# Mutating a nanobody against an ArsR family regulator

A surface that sets acidic loops beside basic side chains and a hydrophobic stretch of helix asks a binder to satisfy charges, hydrogen bonds and nonpolar packing at once. Such is the site considered here, on a DNA-binding ArsR family transcriptional regulator from Neorhizobium. All structures and binding effects below are model predictions, not experimental findings.

Target sequence: MPTTIHSETFLAKAAELLSAMANHKRMLILNILSKEEVSVGSLAVMTELSQLALSQHLGKLKGASLVQTRRDAQTIFYRCDSVAVIQVLATLSCIFGKTQKTSEIVGTADRKLPSVITSSLLPA

Starting nanobody: QVQLVESGGGLVQAGGSLRLSCAASGFTVSSTATYWYRQAPGKEREWVAAIYATGGITEYADSVKGRFTISRDNAKNTVYLQMNSLKPEDTAVYYCYVRLGGSYWGQGTQVTVSA

Numbering is sequential along each chain rather than by an antibody scheme. In the starting complex, the nanobody's CDR1 and CDR2 meet the target loop from Glu36 to Ser39, and CDR2 extends over the helix bearing target Ser42, Val45 and Met46. Framework Tyr37 and Trp47 engage the target's strands, while CDR3 Arg99 forms a salt bridge with target Asp81. Each mutant is compared with its parent, the best design up to that point.

## I57R

The I57R mutant is predicted to behave as an improved binder and becomes the parent. In CDR2, Ile57 rests against target Val45 and Met46. Arginine keeps that packing and adds a hydrogen bond to target Ser42, probably because its hydrocarbon stem and polar tip can serve both parts of this helix.

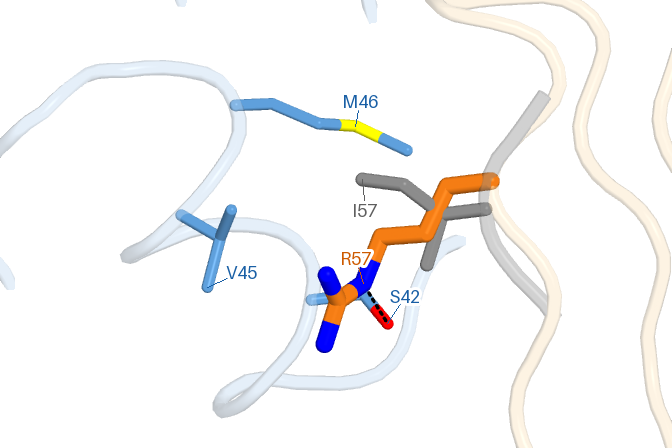
I57R beside target Ser42, Val45 and Met46, with the old side chain gray, the new one orange and target residues blue. In every panel, a dashed line is a polar contact in that particular model; the text goes by what most predictions agree on, which may be fewer bonds.

## A53R + G55L

For A53R + G55L, predicted affinity improves on the parent, and both CDR2 mutations are carried forward. Arg53 retains alanine's backbone hydrogen bond to target Glu36 and adds packing against target Lys35. Leu55 reaches target Met46, where glycine has no steady contact. The added packing may outweigh the loss of a backbone bond from binder Ala33 to target Glu36, though neither mutation can be credited alone.

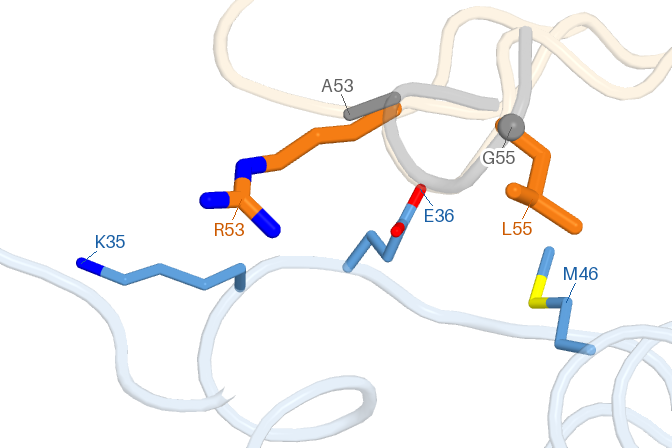
A53R + G55L with target Lys35, Glu36 and Met46.

## T32V + R57Y

T32V + R57Y impairs predicted binding and is not kept. In CDR1, valine lacks the hydroxyl through which Thr32 bonds to the backbone of target Lys35. Tyr57 packs against target Ser42 and Val45 but gives up arginine's hydrogen bond and its contact with target Met46. Either mutation could contribute.

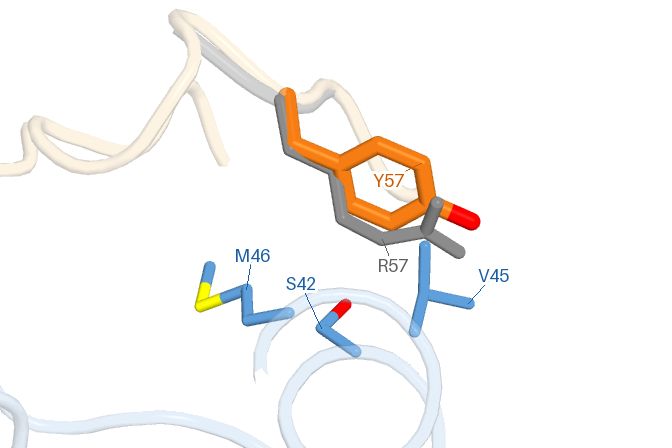
R57Y with target Ser42, Val45 and Met46.

## T32I + Y35F

Computed binding is essentially unaltered for T32I + Y35F, so the parent stays. These CDR1 mutations remove hydrogen bonds to the backbone of target Lys35 and Glu37. Ile32 only grazes the target, while Phe35 packs against target Glu37 and Phe77. Bonds gained elsewhere, from binder Ala33 to target Glu36 and binder Tyr52 to target Ser39, may compensate. Neither of the removed hydroxyls appears indispensable.

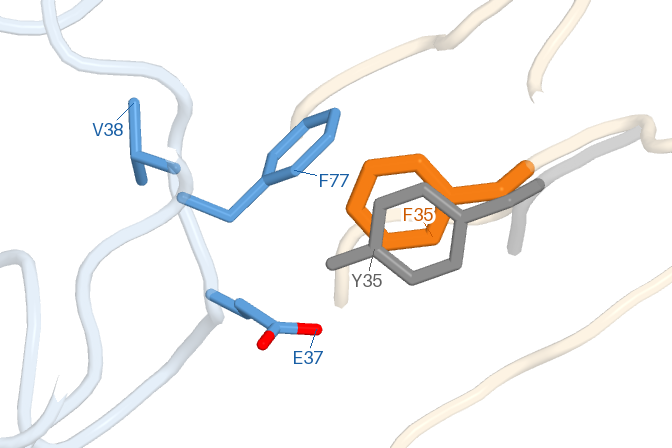
Y35F with target Glu37, Val38 and Phe77.

## Y52Q

Against the target, Y52Q is predicted to perform far worse than the parent and is discarded. Tyr52 of CDR2 bridges loop and helix, packing against target Glu36, Val38, Ser42 and Met46 and bonding to the backbone of target Ser39. The mutant has no reliable modelled arrangement. Glutamine can form hydrogen bonds but presumably cannot replace the ring's broad surface.

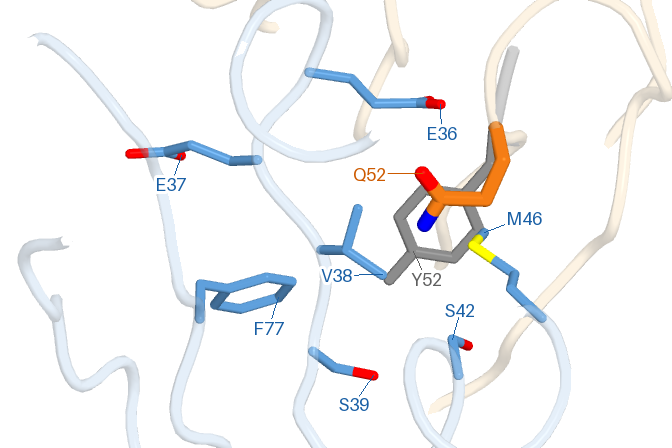
Y52Q overlaid on the parent pose, near target Glu36, Val38, Ser39, Ser42 and Met46.

## T32V + Y52H

Under T32V + Y52H, predicted affinity falls steeply, and the pair is dropped. The complex cannot be modelled with confidence. Histidine is aromatic but shorter and more polar than tyrosine, so it may fail to span the target's loop and helix. Valine also removes the binder's Thr32 hydroxyl, leaving the cause shared or uncertain.

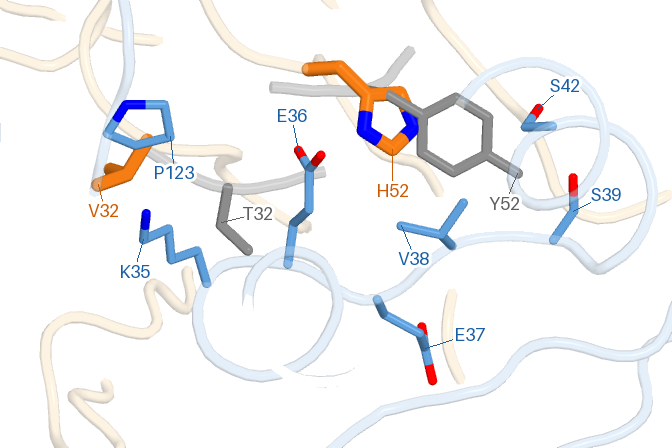
T32V + Y52H near target Lys35, Glu36, Val38, Ser39 and Ser42.

## Y35K + Y52M

The Y35K + Y52M mutant is modelled as a severely compromised binder and is set aside. No convincing binding mode emerges. Flexible chains replace the rings that lie against target Glu37 and Val38, and any attraction between the new lysine and the acidic loop is apparently insufficient.

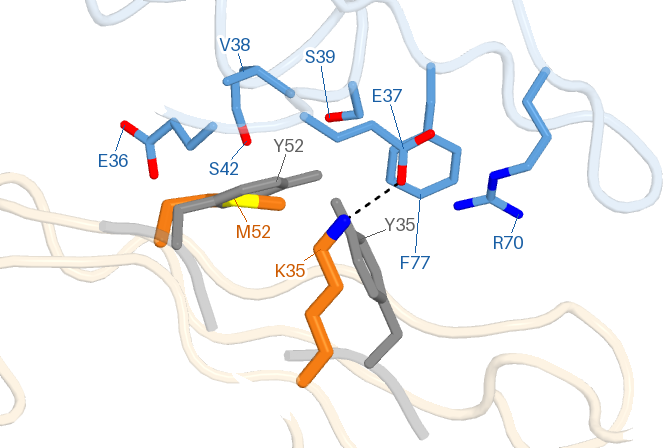
Y35K + Y52M near target Glu36, Glu37, Val38, Ser39 and Phe77.

## T54N

For T54N, predicted affinity declines sharply, and the parent is retained. Thr54 of CDR2 bonds to target Glu36 through both backbone and side chain while packing against target Met46. The mutant cannot be placed confidently. Asparagine is also polar, but its different geometry and lack of a methyl group probably suit this dual role poorly.

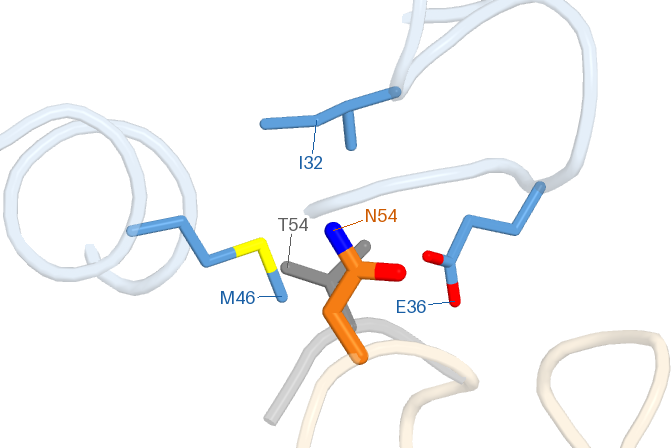
T54N overlaid on the parent pose, with target Ile32, Glu36 and Met46.

## Y35D

Y35D greatly weakens predicted binding and is rejected. The parent's Tyr35 lies against target Glu37 and bonds to its backbone, whereas the mutant yields no dependable complex. Aspartate removes the ring and would put a negative charge beside that glutamate, both plausible penalties.

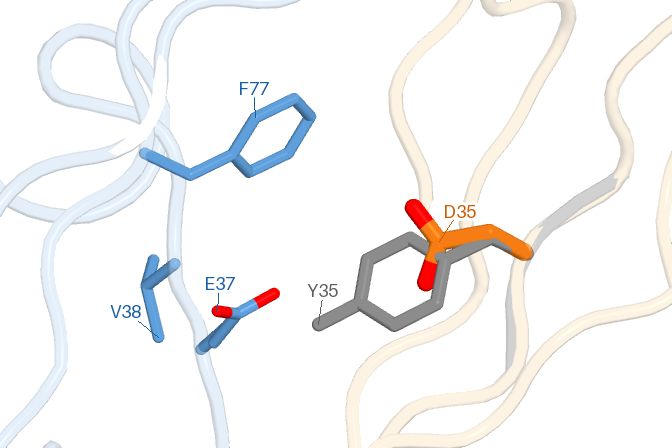
Y35D overlaid on the parent pose, with target Glu37, Val38 and Phe77.

## R53S + R57P

Computed binding is much weaker for R53S + R57P, which is not kept. Its position on the target is uncertain. Serine is probably too short to reproduce the packing of Arg53 against target Lys35. Proline cannot supply the side-chain bond from Arg57 to target Ser42 and may also distort CDR2.

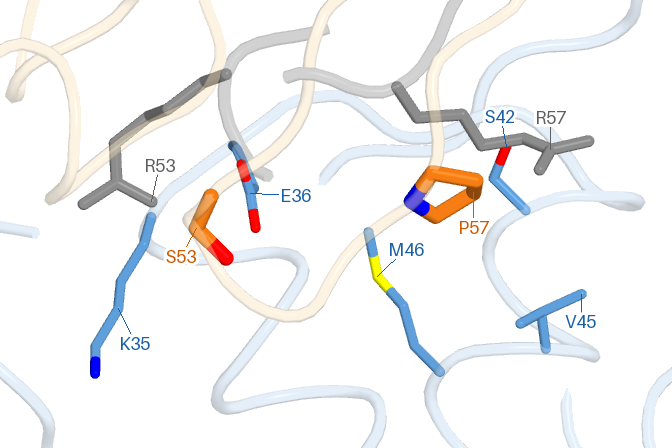
R53S + R57P with target Lys35, Glu36, Ser42, Val45 and Met46.

## Y35R + E59P

Y35R + E59P is expected to perform far worse than the parent and is discarded. The nanobody adopts a different pose. Arg35 leaves target Glu37 to form a salt bridge with target Asp81, pack against target Ile86 and bond to the backbone of target Ser34 and Cys80. In CDR2, Pro59 rests on target Arg79, without glutamate's bonds to target Ser39 and Ser42. The new contacts apparently do not make up for the original arrangement.

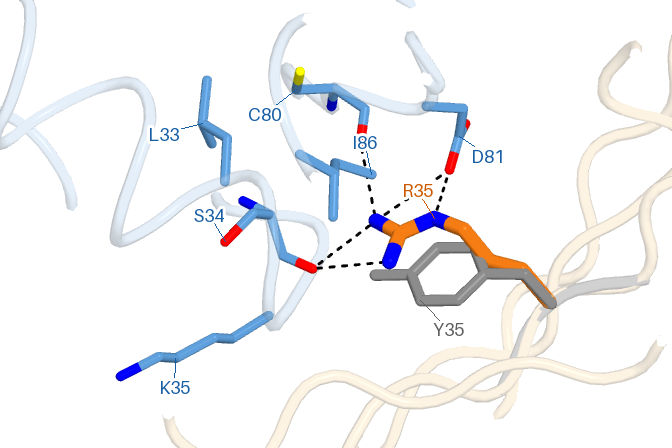
Y35R with the parent overlaid on the mutant pose, near target Ser34, Cys80, Asp81 and Ile86.

## T54E + L55P

Under T54E + L55P, predicted affinity drops heavily, and neither mutation is retained. No trustworthy pose is found. Glutamate would bring a like charge toward target Glu36, where threonine donates a hydrogen bond. Proline removes leucine's reach toward target Met46 and may strain the CDR2 turn.

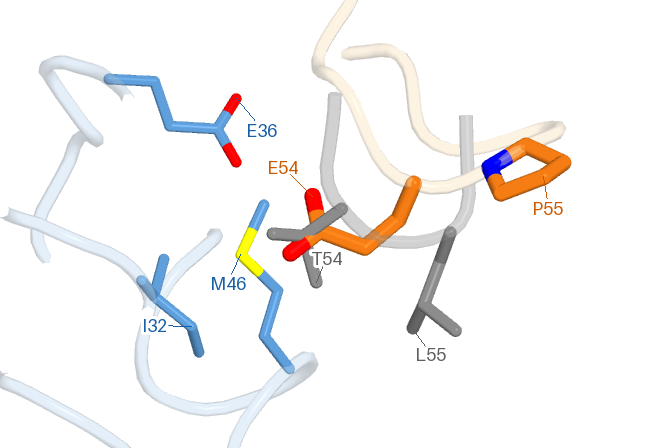
T54E + L55P overlaid on the parent pose, with target Ile32, Glu36 and Met46.

## L55I

The L55I mutant is predicted to be roughly equivalent to the parent, which remains in place. Isoleucine only brushes target Met46, against which leucine packs. Close packing from this binder position therefore seems to matter little.

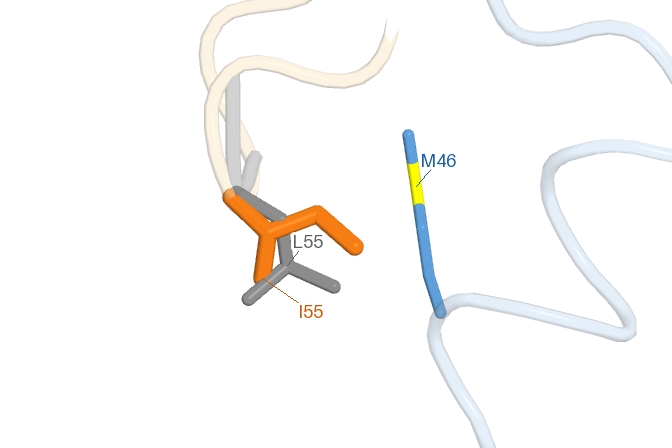
L55I beside target Met46.

## E59Y

For E59Y, predicted affinity declines markedly, and the mutation is dropped. Binder Glu59 hydrogen-bonds to target Ser39 and Ser42, while the mutant has no well-defined binding mode. A carboxylate can accept bonds from neighboring hydroxyls, an arrangement that a bulky phenol is unlikely to reproduce.

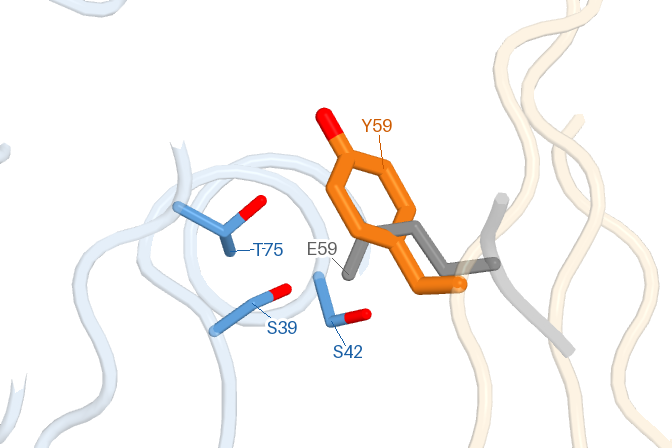
E59Y with target Ser39, Ser42 and Thr75.

## S31T + S103G

S31T + S103G hardly moves predicted binding, so the parent stands. CDR1 position 31 only skims target Lys35 as either serine or threonine, and CDR3 position 103 has no lasting target contact before or after. The outcome fits their peripheral location.

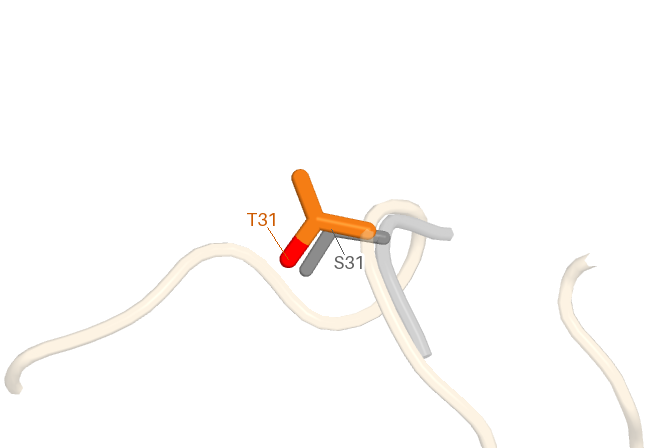
S31T, with no target residue close enough to be drawn.

## S31T + A33G

Computed binding is tighter for S31T + A33G, which becomes the parent. Thr31 still grazes target Lys35, and the slight contact at CDR1 position 33 shifts from target Glu36 and Glu37 to Lys35 and Glu36. These contacts do not explain the gain. The preceding mutant points toward A33G, perhaps through backbone freedom, but that mutation is not tested alone.

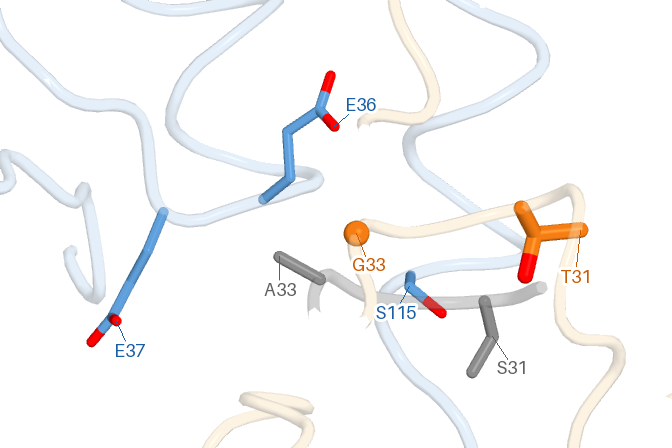
S31T + A33G with target Glu36, Glu37 and Ser115.

## R53H + R57I

Against the target, R53H + R57I is predicted to perform worse than the parent and is not kept. His53 preserves the backbone bond to target Glu36 but loses the packing against target Lys35, along with the proximity of like charges. Ile57 packs against target Val45 and Met46 without bonding to Ser42. This reverses I57R, so position 57 plausibly accounts for at least part of the decline.

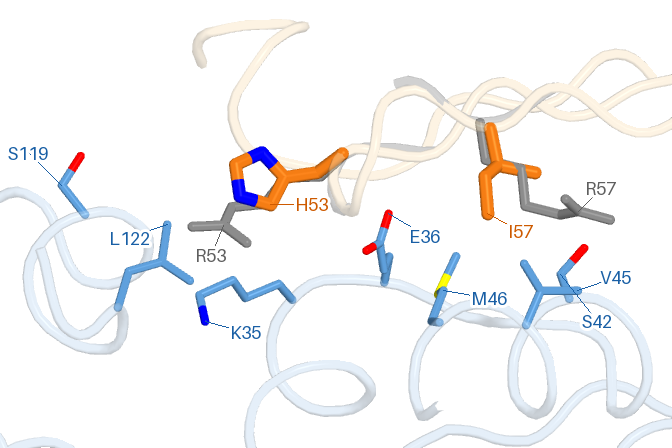
R53H + R57I with target Lys35, Glu36, Ser42, Val45 and Met46.

## Y35W + L55V

Under Y35W + L55V, predicted affinity falls far, and the parent is retained. Trp35 packs against target Glu37 and Phe77 but lacks tyrosine's bond to the Glu37 backbone, and Val55 loses steady contact with target Met46. Binder Tyr52 gains a bond to target Ser39. Similar contact changes are tolerated with Phe35 and Ile55, so the size of this loss is unexplained, though tryptophan's bulk may contribute.

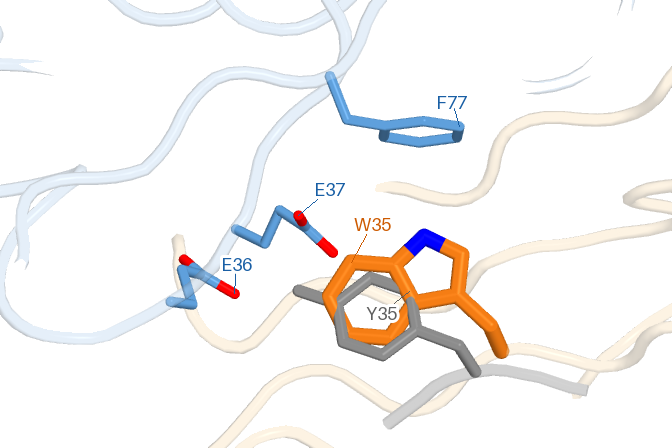
Y35W with target Glu36, Glu37 and Phe77.

## The resulting design and the demands of the site

The best design carries S31T + A33G + A53R + G55L + I57R. It has a confidently modelled interface and is predicted to bind far better than the starting nanobody.

Final nanobody: QVQLVESGGGLVQAGGSLRLSCAASGFTVSTTGTYWYRQAPGKEREWVAAIYRTLGRTEYADSVKGRFTISRDNAKNTVYLQMNSLKPEDTAVYYCYVRLGGSYWGQGTQVTVSA

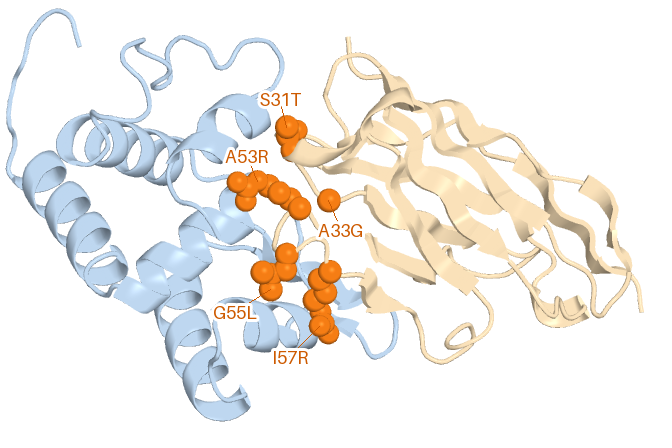
The final complex, with the target pale blue, the binder pale orange and side chains that differ from the start as orange spheres.

The predictions favor an interface centered on CDR2. They call for tyrosine at binder position 52 to span the target's loop and helix, threonine at 54 to pair with target Glu36 beside Ile32 and Met46, and glutamate at 59 for target Ser39 and Ser42. Position 57 does best with arginine, which combines hydrophobic packing with a bond to target Ser42. Arg53 and Leu55 are favored as a pair, with isoleucine acceptable at 55.

In CDR1, the predictions favor tyrosine or possibly phenylalanine at 35, and Gly33 together with Thr31. The binder's Tyr37, Trp47 and Arg99 maintain contacts with target Arg70, Phe77 and Asp81, respectively, but their importance is untested. The changes to avoid are replacing Tyr52, Thr54 or Glu59 with the alternatives tried and placing charge at position 35. Proline in CDR2 and tryptophan at 35 also warrant caution, although they appear only in double mutants.